The target was the DUF7674 domain-containing protein from Paenibacillaceae.

Target sequence: MDYEELINYLLIQFPSLKEEYLENEHMHGLPHCVYETILVPEIEVWCKTKNDNNLVKLSDFLEELLLSDDSKIKEVVNVSVLEPIVLGSKDIIPYLSRHLHEVSQQELDYWQKRYSINDN

Starting binder sequence: PSPEEQKQARLKELRKEAVKALQPHIKEMDDNVLMHAQLYILRSEDEEALKEFIKILEEEKDIDKMQEKLKKLMIENPPEKGFDAEKLN

This is the structural model for those sequences.
Amino acid sequence: MDYEELINYLLIQFPSLKEEYLENEHMHGLPHCVYETILVPEIEVWCKTKNDNNLVKLSDFLEELLLSDDSKIKEVVNVSVLEPIVLGSKDIIPYLSRHLHEVSQQELDYWQKRYSINDN
Amino acid sequence: PSPEEQKQARLKELRKEAVKALQPHIKEMDDNVLMHAQLYILRSEDEEALKEFIKILEEEKDIDKMQEKLKKLMIENPPEKGFDAEKLN
């Protein structure tokens, strides 16, 4: 899977995001914008409503992307999903971490450590 | 609405305008500049910097000059969090 396929792959895996994506035509072709502004808010909702079915799908999805040979794909997950969660959604991290696979959890731990000095 | 809510509303509109201004350049921009441009738009809270960002995208016709102006702007006016300006060099 290529970087240019990231948006389509997201919408195939999570069809409920499609309406918000189509309403935001200006973001077409910009995976960093789409993931940070459309996916991340839904992750917050899934954690707060304890939607475990979607969180299991999400954990598989994120782990698959982080195992890609394409560094641009791995960067979208890191800087457009995990970093924004650490910066703005710390309260969901304990619940989200219950679902994450090994590589995803390692990357989330990196971002938590990078920003933890400012929180204490 | 509060002053902070008014600022966030202005930022939301500026960010939408900046993403629209970025669109015509996506296929010709350097990958590293394009990635940082997306992060900058989403994370900057400096309204004047975002206005200048839009102006550069709309007015500079030379893609190389446009990218150099964007890099300089982002390095000199970095967002407070979530932006590593040194990776633009």

All structures and binding effects described here were computed rather than measured.

## Step 1

Where E13→A and R43→H were made, the binder's predicted affinity climbed. Position 13, in helix 1, had no steady target contact with either side chain. In helix 2, R43 had formed salt bridges with target E36 and E83 and a hydrogen bond to the V79 backbone; H43 only packed against and hydrogen-bonded to E36. Binder Q38 exchanged a hydrogen bond to target H32 for one to Y3. These contacts did not readily explain the gain. Both edits entered the parent sequence.

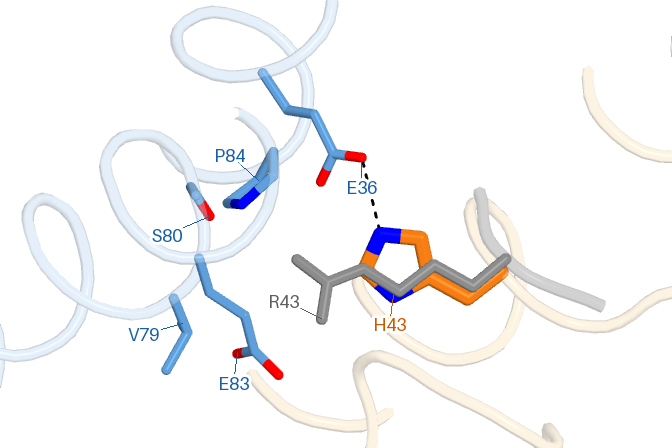
R43→H beside target E36, V79 and E83, with the old side chain gray, the new one orange and target residues blue. In every panel, a dashed line is a polar contact in that particular model; only those that persist from model to model count as bonds in the text.

## Step 2

Once L42→E and E80→K were introduced, the modelled interaction weakened. Binder L42, in helix 2, had packed against target C33 and E36. Glutamate kept those contacts and hydrogen-bonded to T37, but placed a negative charge beside E36, a plausible source of repulsion. Loop position 80 had no steady contact before or after. The parent sequence was retained.

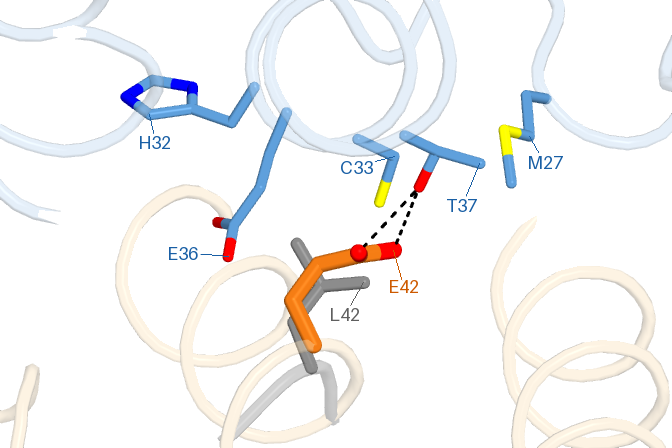
L42→E with target C33, E36 and T37.

## Step 3

The predicted affinity of the M35→F, F83→N variant came out far behind that of the parent sequence. In helix 2, F35 added target Y3 and K72 to methionine's contacts with H32 and E75, while loop residue N83 only grazed the target. Binder D31 and K81 lost their packing on target K72 and L87, respectively. The rigid ring may have displaced neighbours, or losing F83 may have unsettled the loop. Neither edit was kept.

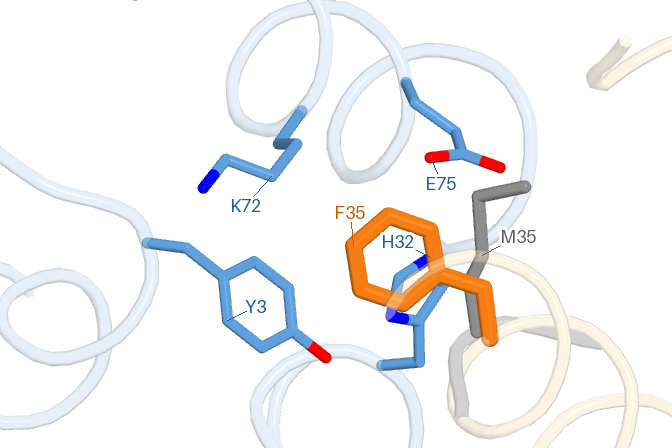
M35→F with target Y3, H32, K72 and E75.

## Step 4

Together, V19→M and L42→P left predicted binding about where it was. In helix 1, M19 kept target H26 and exchanged M27 for L30 and C33. P42 retained E36 but lost C33. Since proline tends to disrupt helices, the longer methionine may have offset a cost by taking over that contact. The parent sequence stood.

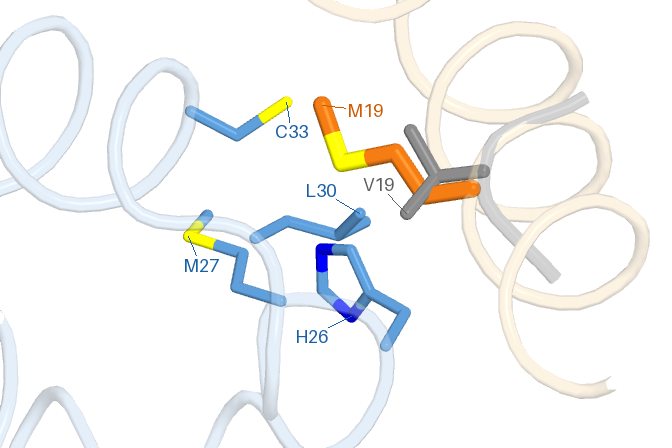
V19→M with target H26, M27, L30 and C33.

## Step 5

For Q38→G with L39→I, the prediction was sharply reduced binding, and no reliable bound arrangement emerged. In helix 2, Q38 had packed against target L30, H32 and C33 and hydrogen-bonded to Y3 and the backbone of H32 and C33; L39 had contacted H32 and V79. Glycine can supply none of these side-chain interactions and favors helices poorly, making it the likelier cause. Both edits were discarded.

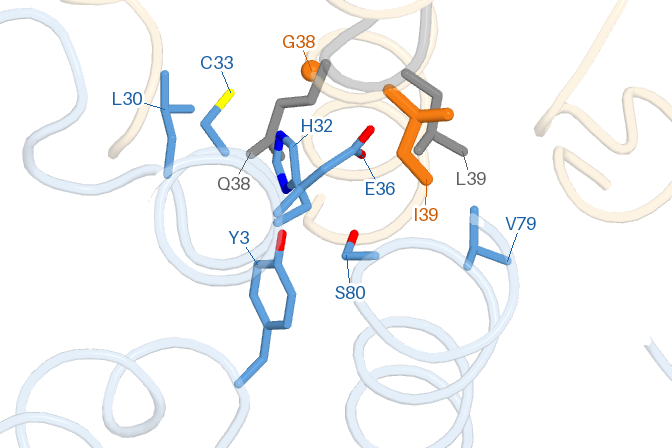
Q38→G and L39→I with target Y3, L30, H32, C33 and V79.

## Step 6

In the K16→I, L39→R variant, predicted recognition of the target roughly equalled that of the parent sequence. I16, in helix 1, packed against target H26 as lysine had. R39 preserved leucine's contacts with H32 and V79 and added a salt bridge to E83, whose benefit may have been cancelled by partly burying a charge. The pair was not adopted.

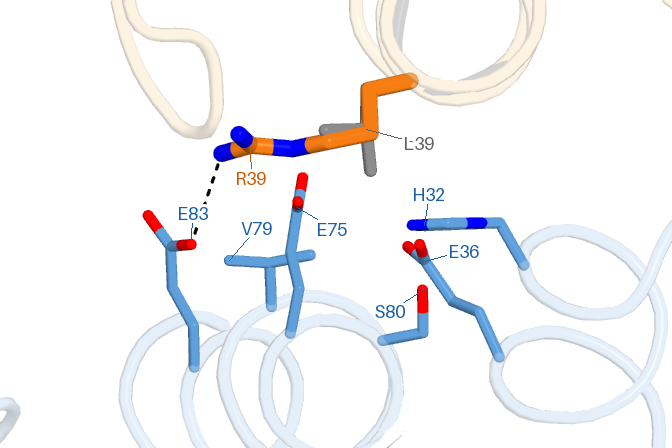
L39→R with target H32, V79 and E83.

## Step 7

Where K16→R, L42→V and K87→Y were made, computed affinity was essentially preserved. R16 added a hydrogen bond to target H26, and loop position 87 still lacked a steady contact. V42 packed against C33, E36 and T37, suggesting that a smaller aliphatic side chain could serve there. The parent sequence was unchanged.

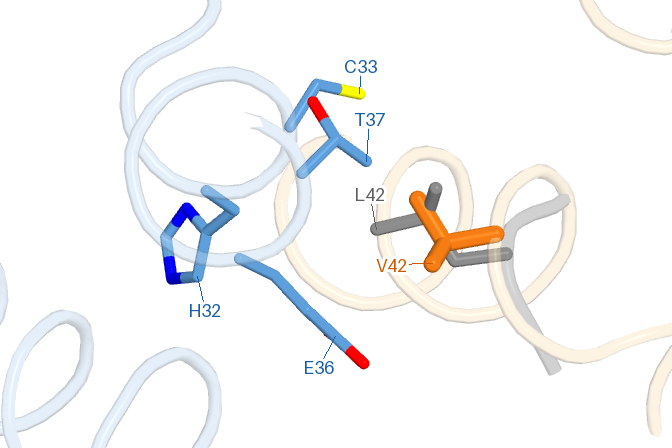
L42→V with target C33, E36 and T37.

## Step 8

Once K16→R, L42→F and D84→E were introduced, the predicted interaction weakened greatly. R16 still packed against target H26, and loop residue E84 kept aspartate's salt bridge to R114. F42 held C33 but exchanged E36 for T37. Because R16 had been tolerated in step 7, the bulky ring was the leading suspect. None was carried forward.

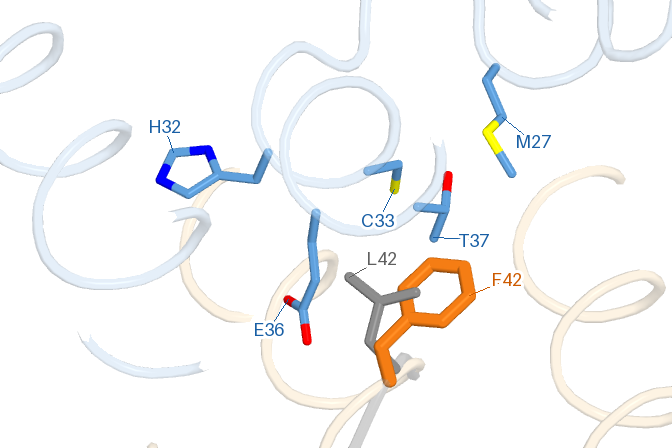
L42→F with target C33, E36 and T37.

## Step 9

Set against the parent sequence, the L34→V, L42→F variant came out far behind in predicted affinity. Position 34, in helix 2, only brushed target L30 with either residue. F42 contacted C33, E36 and T37, but binder Q23 lost its hydrogen bond to the target H26 backbone, and binder V19 moved from M27 to C33. This second large loss with F42 suggested that the ring crowded the interface. The variant was dropped.

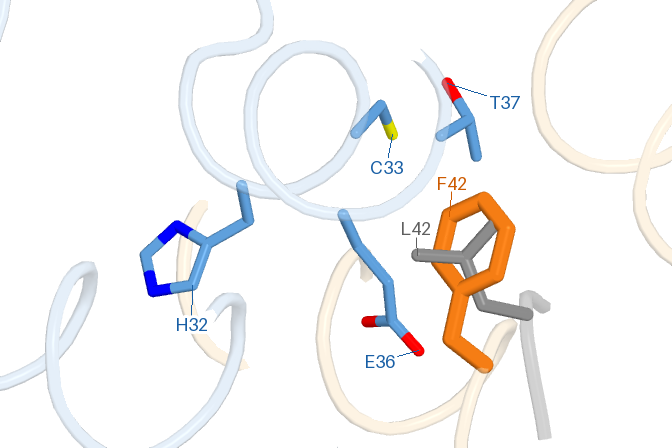
L42→F with target H32, C33, E36 and T37.

## Step 10

The pair K16→I and L42→P pushed predicted binding steeply downward. I16 maintained the contact with target H26, whereas P42 lost C33 and scarcely reached E36. As I16 had been tolerated in step 6, proline was probably responsible, here without the M19 that may have compensated in step 4. The parent sequence was kept.

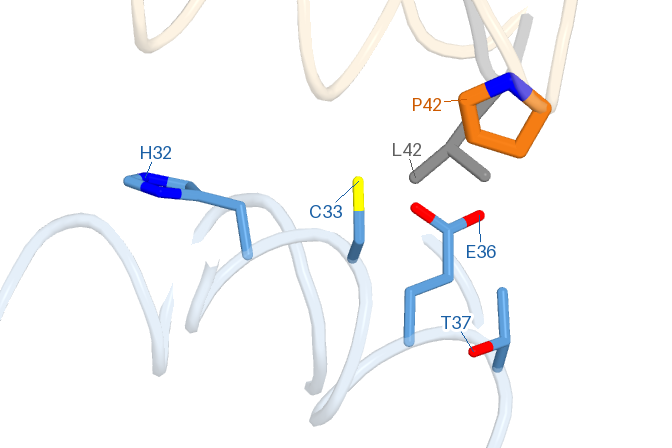
L42→P with target C33 and E36.

## Step 11

For K20→V with L39→I, the prediction was little change in binding. V20, in helix 1, packed against target H26 as lysine had, and I39 reproduced leucine's contacts with H32 and V79. Isoleucine's apparent acceptability pointed further to Q38→G as the cause of the loss in step 5. Neither edit was retained.

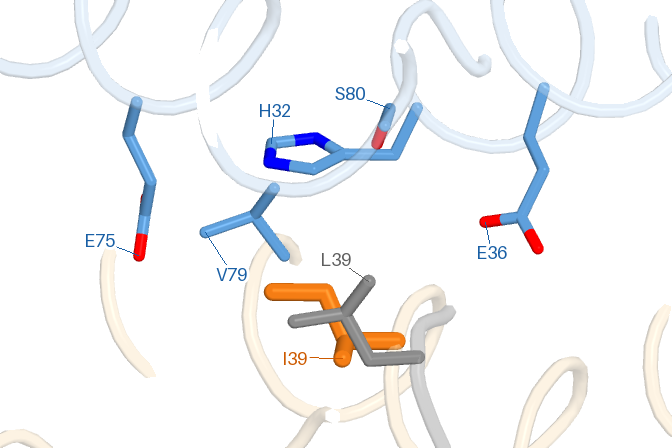
L39→I with target H32 and V79.

## Step 12

In the V19→I, M35→K variant, predicted recognition improved over the parent sequence. I19 kept target H26 and reached C33 in place of M27. K35 preserved methionine's packing against H32 and E75 and added a salt bridge to E75. Lysine's flexible chain and positive tip appeared well suited to this acidic neighbour, although the two contributions were not separated. Both edits joined the parent sequence.

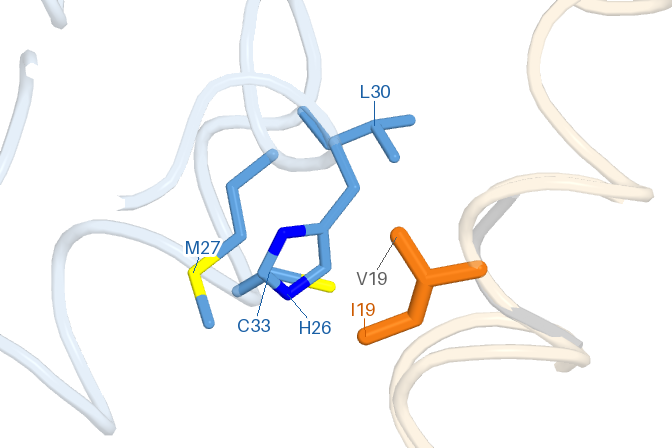
V19→I with target H26, M27 and C33.

## Step 13

Where K16→N, K35→H and Q38→V were made, predicted affinity slipped. N16 largely withdrew from target H26. H35 gave up the E75 salt bridge, turning toward Y3 and K72. V38 retained packing against L30, H32 and C33 but could not form glutamine's hydrogen bonds to the target backbone. Any of these losses may have contributed, and the edits were set aside.

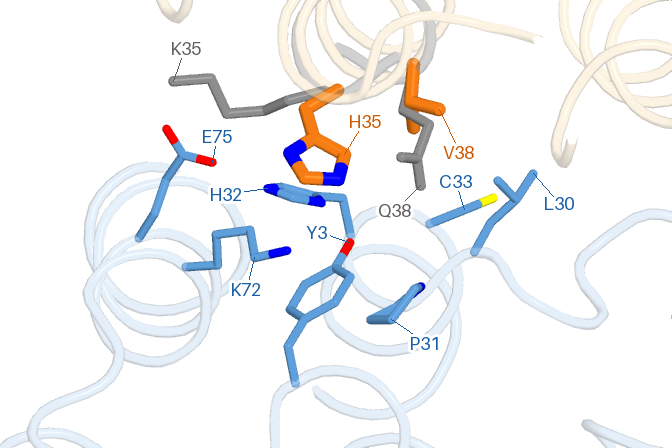
Q38→V and K35→H with target Y3, L30, H32, C33, K72 and E75.

## Step 14

Once L22→V and L39→H were introduced, the modelled interaction weakened substantially. In helix 1, the shorter V22 nearly lost leucine's contact with target L30. H39 added H32 and S80 to the V79 contact, but set a rigid, polar ring against a hydrophobic side chain. Either change could have accounted for the decline. The parent sequence remained in place.

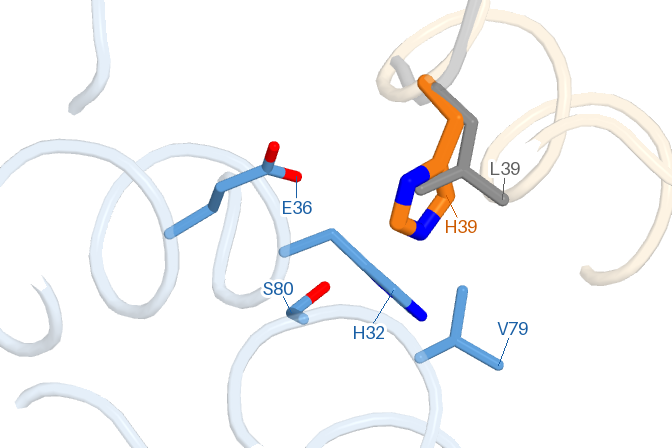
L39→H with target H32, V79 and S80.

## Step 15

The K16→I, D31→N, H43→R variant came out ahead of the parent sequence in predicted affinity. I16 again packed against target H26. In helix 2, N31 replaced aspartate's salt bridge to K72 with packing. R43 restored the salt bridges to E36 and E83 and the hydrogen bond to the V79 backbone. Arginine's fit to this acidic pair offered a plausible explanation, which would imply that the gain in step 1 owed more to E13→A, though neither was tested alone. All three edits were carried forward.

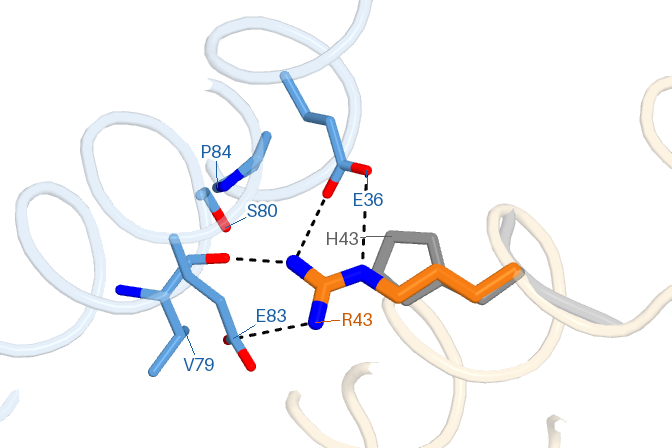
H43→R with target E36, V79 and E83.

## Step 16

Together, N31→W and G82→I drove predicted binding far downward. W31 packed against target E75 as well as K72, while loop position 82 lost its faint contacts with E83, L87 and Y115. Tryptophan may have crowded the site, or the loop may have needed glycine's flexibility; the contacts did not settle this. Both edits were rejected.

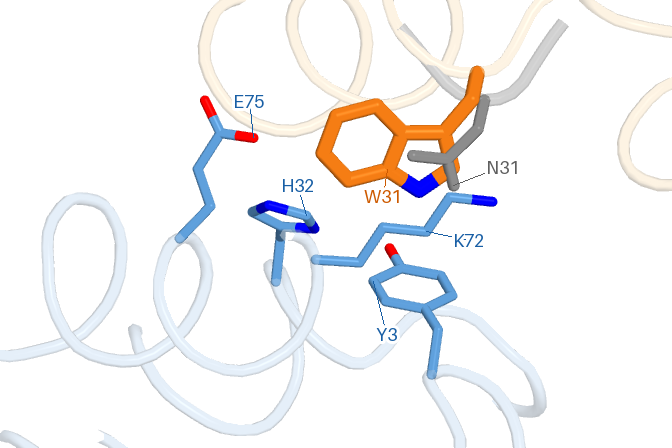
N31→W with target K72 and E75.

## Final design

The best design was that of step 15, carrying E13→A, K16→I, V19→I, D31→N and M35→K. It was predicted to bind far better than the starting design, with a confidently modelled interface.

Final binder sequence: PSPEEQKQARLKALRIEAIKALQPHIKEMDNNVLKHAQLYILRSEDEEALKEFIKILEEEKDIDKMQEKLKKLMIENPPEKGFDAEKLN

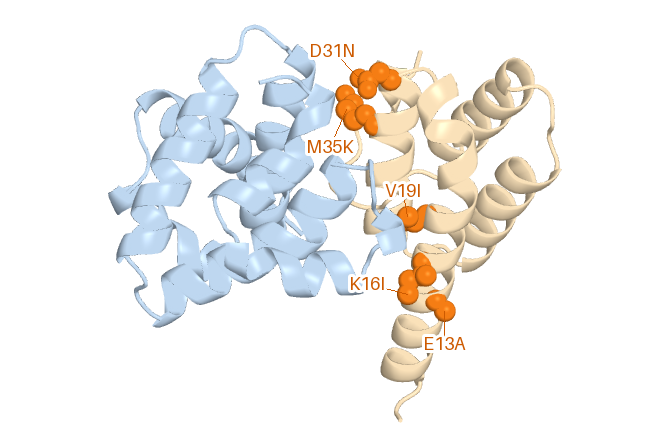
The final complex, with the target pale blue, the binder pale orange and side chains differing from the start as orange spheres.

The predictions favored a binder that gripped target H26 to C33 with two helices. In helix 1, binder I16, I19 and K20 packed against target H26, L22 and I26 covered L30, and Q23 hydrogen-bonded to the backbone of H26 and H28. In helix 2, Q38 appeared to be the anchor, bonding to the backbone of H32 and C33, flanked by medium-sized aliphatic residues at 39 and 42. Complementary charges completed the interface: binder K35 with target E75, R43 with E36 and E83, and D84 with R114.

Although these edits were always tested alongside others, the predictions argued against replacing Q38, shortening L22, placing glutamate, phenylalanine or, usually, proline at 42, and introducing rings at 31, 35 or 39, where extra contacts accompanied weaker predicted binding.